# Fitting an antibody to a transposase-like surface

How does a binder grip a surface where acids, bases, small polar groups and hydrophobic side chains lie close together? That is the problem posed by this largely helical site on a transposase IS200-like domain-containing protein from Chryseobacterium. Every structure here is predicted, and every binding outcome is computed from those structures rather than measured.

Target sequence, possibly one domain of the protein: MKKNIYPLEAECFYHIFNRGINSQKIFFNDRNYHYFIKLMESKLSSVVNIYAYCLLQNHFHILVKIKSEKEIRLIFPHKDTIEVSKIISQQFSNMFSSYTQAINKQLRKNRKII

Starting antibody Fv: VH: EVQLVQSGAEVKKPGASVKVSCKASGYTFTRYVIYWVRQAPGQGLEWIGEIYPRSGDTNFNEKFKSRATLTVDTSTSTAYLELSSLRSEDTAVYYCARDGLPDYWGQGTLVTVSS VL: DIQMTQSPSSLSASVGDRVTITCKASQNVNDLRAWFQQKPGKAPKGLIRSVDILASGVPSRFSGSGSGTDFTLTISSLQPEDFATYYCQQEDMLPSTFGQGTKVEIK

Structure prediction before any mutation:
């Protein structure tokens, strides 16, 4: 997954997607879809309103609107010295990193079984 | 708003079965995982398993897999835990919980297993 | 299975104290699922999800941090209603597991 080099701005709409580097599967079972949705709720919904999403076996699309700065400050009261744009980008990074690490762990386990 | 209401306390003899109900309200039942946790007197929390109400798929702690059954009735928005071949060490408060942000927990059901 | 070990198992503290509870996983955890508060005779209450996301209605004196195997719950200024038992939880690998709990008592 490529890093964003531009800050995500409060109250703006974004289309978030991943095409899979070589069309490899992103989701292998129902637990994977559920975990991704749960990360969207826990990580992204803290900083965005999710308007639509489509999760396919080898790619995803998420349409979001970034929350207002005031809303984000209420959710992250202990990050008052951190720029809101960094709080936002960190939640996206945390979500995708968490999902990727879980899938990598799952794939290592499945390889040993086979 | 979101509520999980569990069935009442149960007293059972060793070898019997118990079925605890968990009626959900205030949200779309099929969108959220229901999981079950137990707590023996004076002890910590122990995860029993989870059920995906839309599909009925389950995952269990191996400790309980041979004796526990999780089901749902989507028409009544109710989840069930059935635990068979009860032993005295199964004496605990049994909780259902909805997985989400936030979690919502039932009030707990005390199951006492004594001879 | 991933074991979660909390430190300390119990502590005594006064109102106004800063309290720190740690949770150590037996292997890397991608995302600590939750911290719960439980009072006697009550169901657990979610405080924090996904390491550091405060649940709605939870006072800002509660915070979470950590990564890898080491996670922390902090109460910046202990209040009378905060005397309870606290649990961490992981769900990175099934079965989901809880720490053994940390009891916070009045000094």

HC and LC mark the binder's heavy and light chains, each numbered sequentially. Every variant is made from, and compared with, the best design so far, called the template.

## The light-chain loops

Is LC D92E likely to hurt the interaction with the target? No, it probably stays about the same. This CDR-L3 mutation lengthens an acidic side chain while keeping its charge. Neither the starting design nor the variant docks convincingly, so there are no dependable contacts to compare. The template is unchanged.

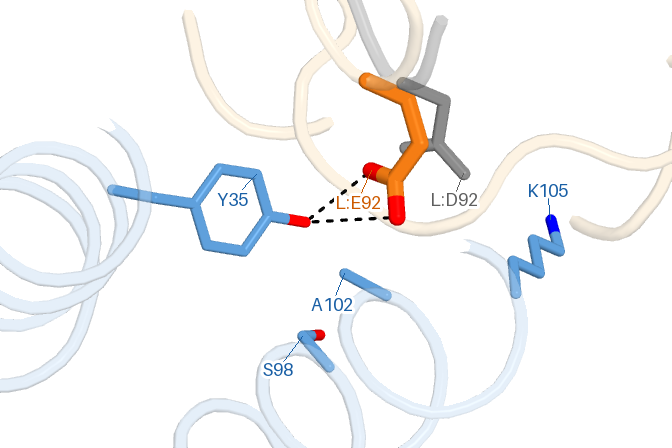
LC D92E with target Y35, S98, A102 and K105; in close-ups the old side chain is gray, the new one orange and the target's residues blue. In every panel, a dashed line is a polar contact in that particular model; the discussion ignores those that don't recur across predictions.

Does LC I53T make the association less stable? No, predicted stability is about the same. Threonine keeps isoleucine's branching at this CDR-L2 position but is smaller and carries a hydroxyl. The binder's placement remains uncertain, and LC I53 stays.

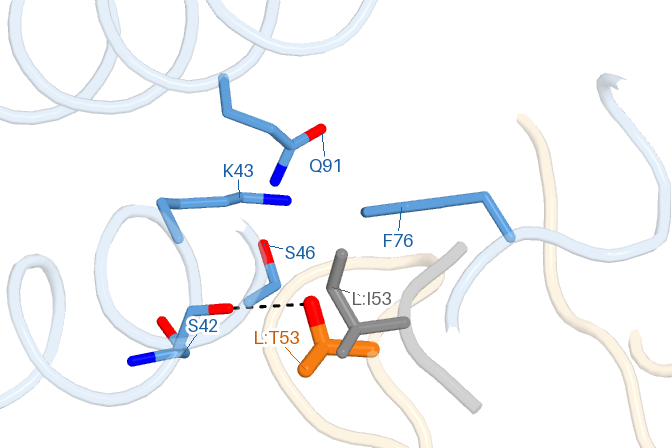
LC I53T with target S42, K43, S46, F76 and Q91.

How is binding affected by LC I53N? Hardly at all, by prediction. A polar amide does no more than threonine to settle the binder on the target, and the mutation is dropped.

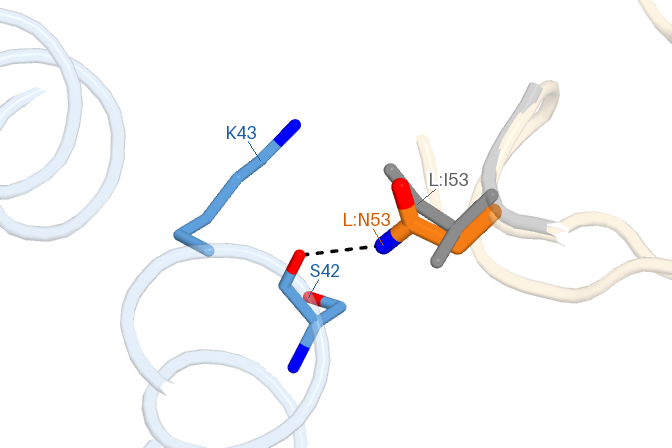
LC I53N with target S42 and K43, the old binder laid onto the new pose.

Would LC N30D be expected to hurt the interaction? Yes, it likely does. Aspartate puts a negative charge into CDR-L1 with little change in shape, but with neither design reliably placed, contacts cannot explain the loss. The starting design remains the template.

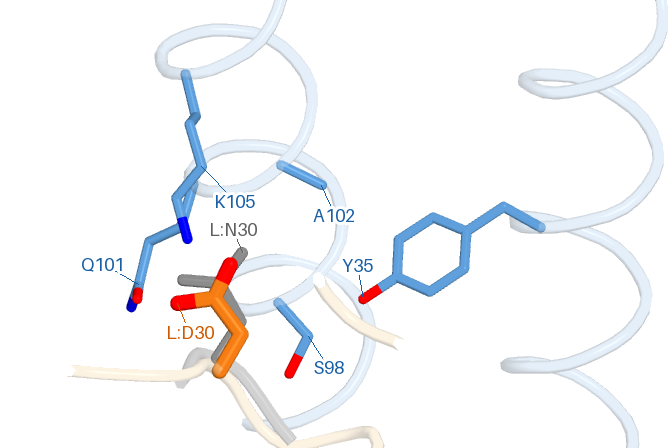
LC N30D with target Y35, S98, Q101, A102 and K105.

## Around target K38, E41 and S42

Does HC D99Y destabilize the association? No, it is predicted to become far more stable. The binder now takes a definite position, with the CDR-H3 tyrosine lying against target K38, E41 and S42. A broad ring can rest on the hydrocarbon portions of lysine and glutamate, whereas aspartate probably covers too little surface and may be repelled by target E41. This variant becomes the template.

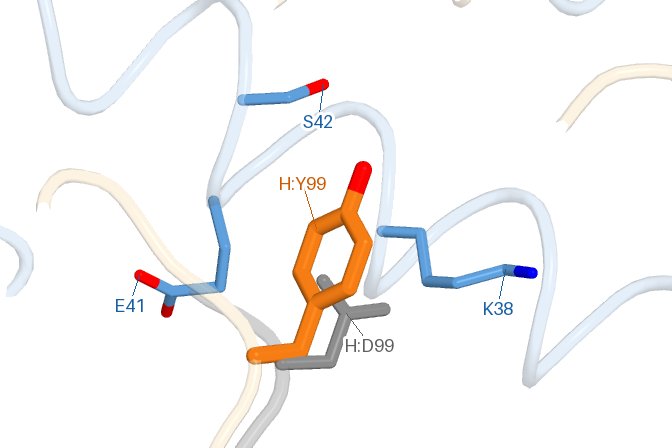
HC D99Y with target K38, E41 and S42, the old binder laid onto the new pose.

What does LC S50E do to binding? It makes predicted binding far worse. The CDR-L2 serine sits against target K43, and with glutamate the complex loses its defined arrangement. An acid beside a lysine looks attractive, but the longer side chain may simply not fit. LC S50 is kept.

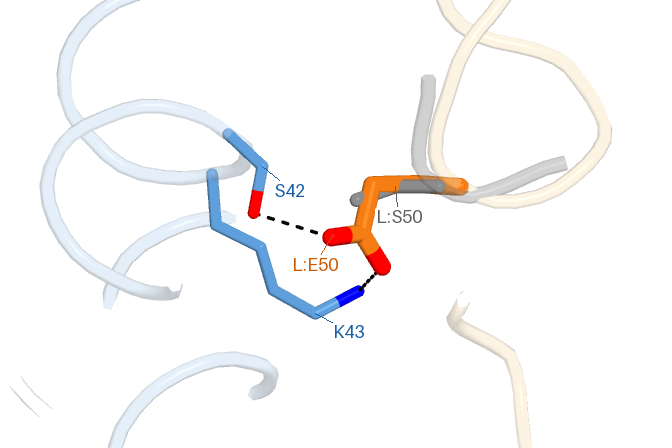
LC S50E with target S42 and K43.

Is HC R31M/Y99D likely to harm the interaction? Yes, the predicted harm is large. In CDR-H1, HC R31 forms a salt bridge with target E41, rests on target I50 and hydrogen bonds to its backbone, while its own backbone bonds to target Y53. Methionine cannot supply the charge, and the second mutation removes the ring from target K38, E41 and S42. No reliable docking survives, though the blame cannot be divided. The template stands.

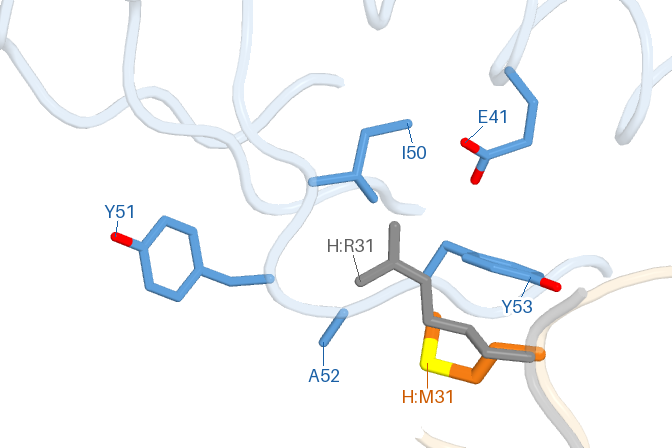
HC R31M with target E41, I50, Y51, A52 and Y53, the variant laid onto the earlier design's pose.

## The second loops and CDR-H1

Does HC T58S/LC I53V make the complex less stable? No, computed stability is about the same. Threonine and serine in CDR-H2 both only graze target H34. LC I53 lies against target K43, S46 and F76, and the shorter valine keeps just F76, which suggests that the other contacts add little. Neither mutation is carried forward.

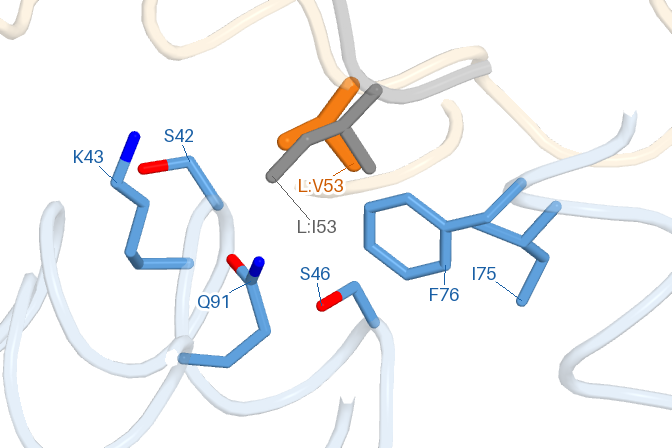
LC I53V with target S42, K43, S46, I75, F76 and Q91.

How does binding respond to HC V33F? Positively, in the prediction. Valine in CDR-H1 scarcely reaches target H34, I37 and K38, while phenylalanine presses against them, probably filling space along the helix. Nearby, HC D57 and HC N59 gain hydrogen bonds to target H34. The gain comes despite HC Y52 leaving target H34, HC D57 no longer resting on target D30, and HC R31 losing its backbone bond to target Y53. HC F33 joins the template.

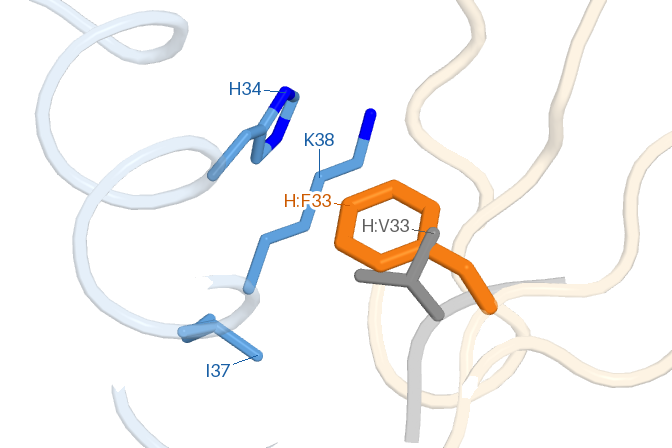
HC V33F with target H34, I37 and K38.

Would LC S50R hurt the interaction? Yes, it likely hurts a great deal. In this template the serine hydrogen bonds to target S42 and lies against target K43, and with arginine the binder has no settled position. Since long side chains of either charge fare badly, limited room is a likelier explanation than charge alone. The serine stays.

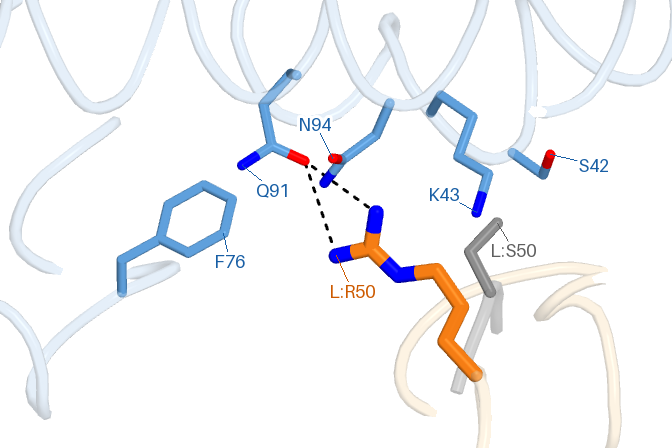
LC S50R with target S42, K43, F76, Q91 and N94.

## CDR-H3 along the helix

Does HC Y99D/L101F loosen the association? Yes, it is predicted to be far less stable. HC Y99 covers target K38, E41 and S42, and HC L101 continues along target S42 and S46. With a short acid at the first position and a bulkier ring at the second, the docking becomes uncertain. This pair alone cannot show which mutation is responsible, and both are discarded.

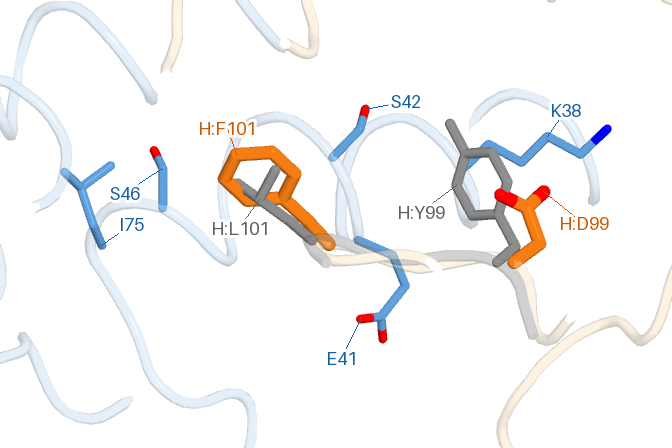
HC Y99D/L101F with target K38, E41, S42, S46 and I75, the variant laid onto the earlier design's pose.

How is binding affected by HC Y99D alone? Very negatively, by prediction. The binder still docks, but aspartate only brushes target K38, where tyrosine covers it along with E41 and S42. HC F33 also loses target I37, and LC R49 loses target S42, so the ring may help seat its neighbors. This mutation is enough for a large loss, and HC Y99 is retained.

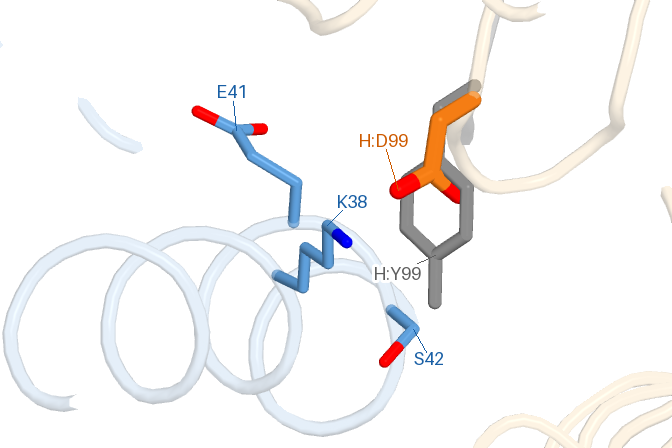
HC Y99D with target K38, E41 and S42.

## Target H34 and its neighbors

Is HC D57Y/LC P95S likely to hurt the interaction? No, it is expected to help. In CDR-H2, HC D57 touches and hydrogen bonds to target H34 but sits close to the like charge of target D30. Tyrosine gives up that bond, removes the repulsion and spreads across target D30, R31 and H34.

Elsewhere, HC Y35 gains packing and a hydrogen bond with target K38, and HC Y52 returns to target H34. Hydrogen bonds from HC N59 to target H34 and from LC N30 to the target S98 backbone disappear, as does LC R49's contact with target S42. LC position 95, in CDR-L3, makes no lasting contact as either residue. The tyrosine is thus the more plausible cause, although losing a proline could reshape its loop. Both mutations enter the template.

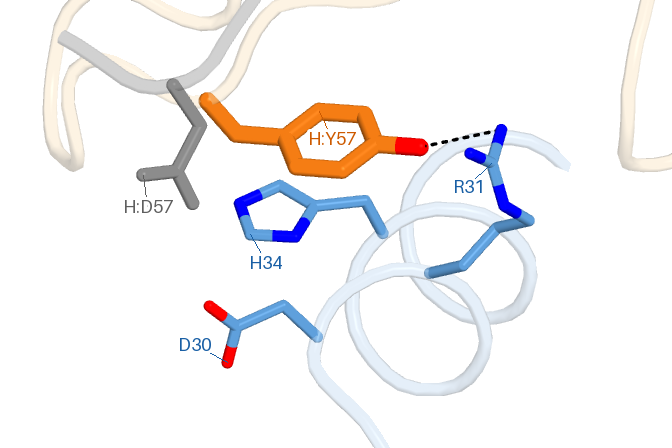
HC D57Y with target D30, R31 and H34.

Does HC F33V/G100Y make the association less stable? Yes, in the model it does. Valine loses the phenylalanine's hold on target H34, I37 and K38. In CDR-H3, where glycine just grazes target E41, the new tyrosine covers target K38, E41 and S42. However, HC Y99 loses target K38 and E41, and HC Y35 no longer rests on that lysine, so the added ring seems to displace existing contacts. A new salt bridge from LC D52 to target K79 does not rescue the pair, and the template stays.

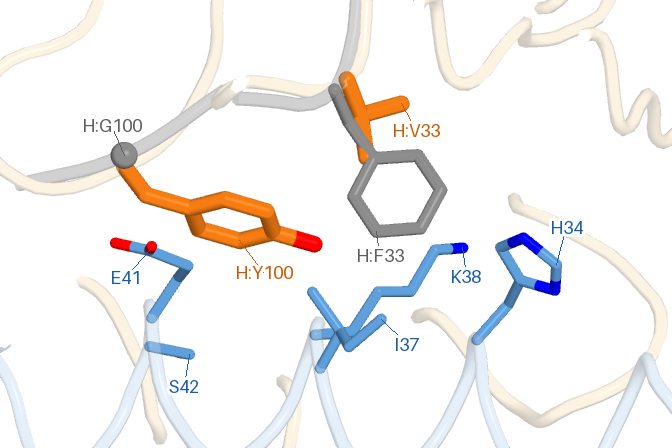
HC G100Y/F33V with target H34, I37, K38, E41 and S42.

What happens to binding with HC Y57M/LC N30I? It is predicted to weaken. Methionine keeps target H34 but misses D30 and R31. Isoleucine trades LC N30's hydrogen bond to target Y35 for packing against target S98, Q101 and A102. LC R49 gains target S42 and LC D52 pairs with target K79, but HC F33 loses target I37 and HC Y35 lets go of target K38. The thinner heavy-chain coverage may outweigh the gains, though neither mutation is tested alone. Both are dropped.

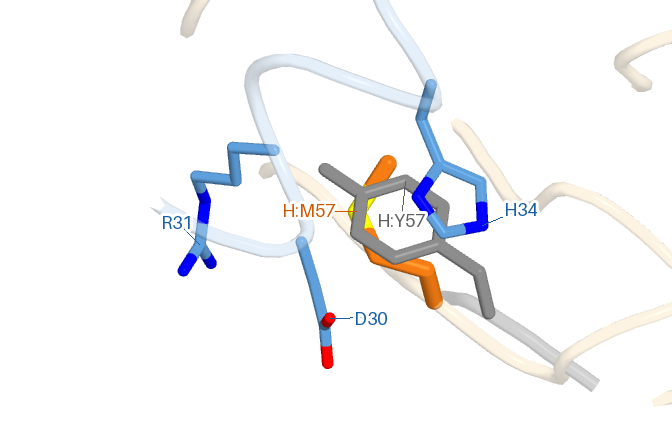
HC Y57M with target D30, R31 and H34.

Would HC S55R/LC N30S harm the interaction? No, it probably stays about the same. HC S55 in CDR-H2 hydrogen bonds to target H34, whereas arginine only skims target Y33 and H34. The light-chain serine reduces the bond with target Y35 to a faint touch, and LC M93 loses target N32. These hydrogen bonds appear dispensable, perhaps because water can replace them. The template is unchanged.

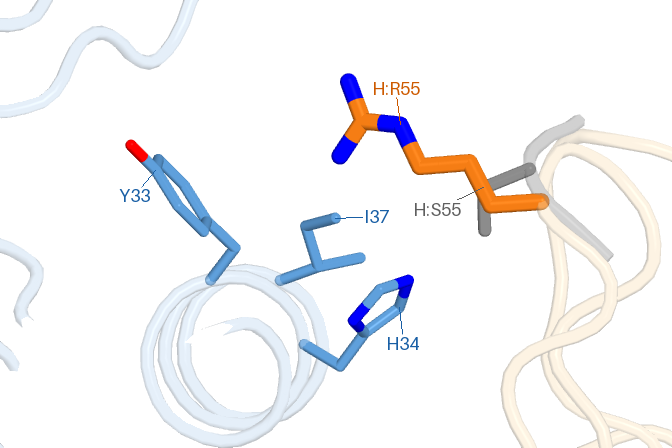
HC S55R with target Y33, H34 and I37.

## Beside target S42 and S46

Does HC L101F reduce the stability of the complex? No, predicted stability is about the same. Leucine rests on target S42 and S46, while phenylalanine reaches target I75 and uses its backbone to hydrogen bond with target E41. The exchange looks even, which points to HC Y99D as the main problem when the two were combined on an earlier template. HC L101 stays.

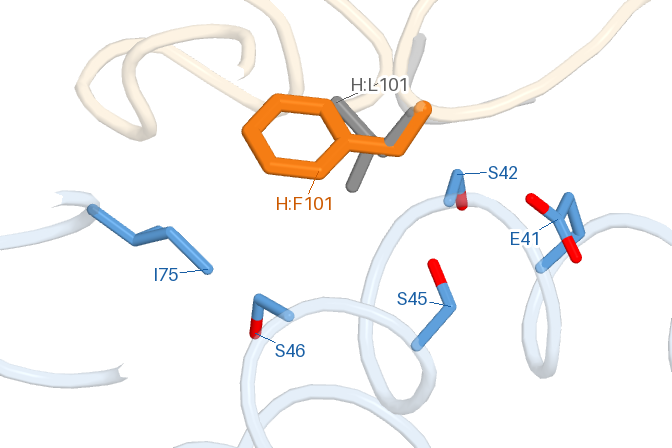
HC L101F with target E41, S42, S45, S46 and I75.

## What this target wants

The best design carries HC V33F/D57Y/D99Y and LC P95S. It has a confidently modelled interface and is predicted to bind far better than the start.

Final sequence: VH: EVQLVQSGAEVKKPGASVKVSCKASGYTFTRYFIYWVRQAPGQGLEWIGEIYPRSGYTNFNEKFKSRATLTVDTSTSTAYLELSSLRSEDTAVYYCARYGLPDYWGQGTLVTVSS VL: DIQMTQSPSSLSASVGDRVTITCKASQNVNDLRAWFQQKPGKAPKGLIRSVDILASGVPSRFSGSGSGTDFTLTISSLQPEDFATYYCQQEDMLSSTFGQGTKVEIK

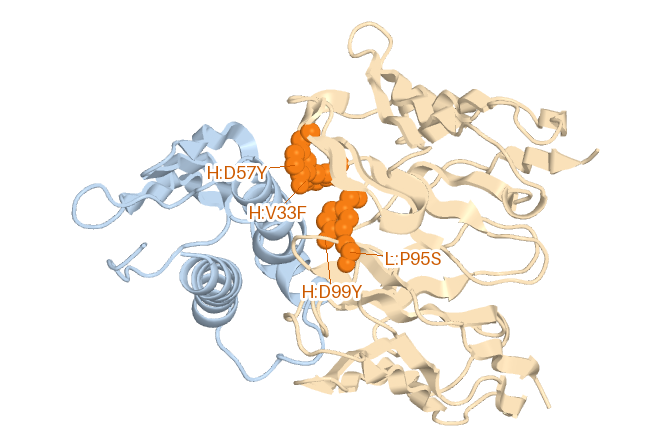
The whole final complex, with the target pale blue, the binder pale orange and side chains that differ from the start as orange spheres.

The predictions favor aromatic side chains along the target's helical face. The clearest case is tyrosine at HC 99, over target K38, E41 and S42. Phenylalanine at HC 33 covers target H34, I37 and K38, and tyrosine at HC 57, supported only by paired mutations, covers target D30, R31 and H34.

Complementary charges accompany these rings in the model, although none is tested alone. HC R31 pairs with target E41, HC E50 and LC E91 with target K38, and LC D31 with target K43. LC position 50 favors a small serine beside target S42, while LC 53 and HC 101 tolerate some change in hydrophobic size.

The predictions argue against long charged side chains at LC 50 and aspartate at HC 99. More tentatively, they disfavor an acid facing target D30 and an extra ring at HC 100, where it competes for surface that HC Y99 already covers.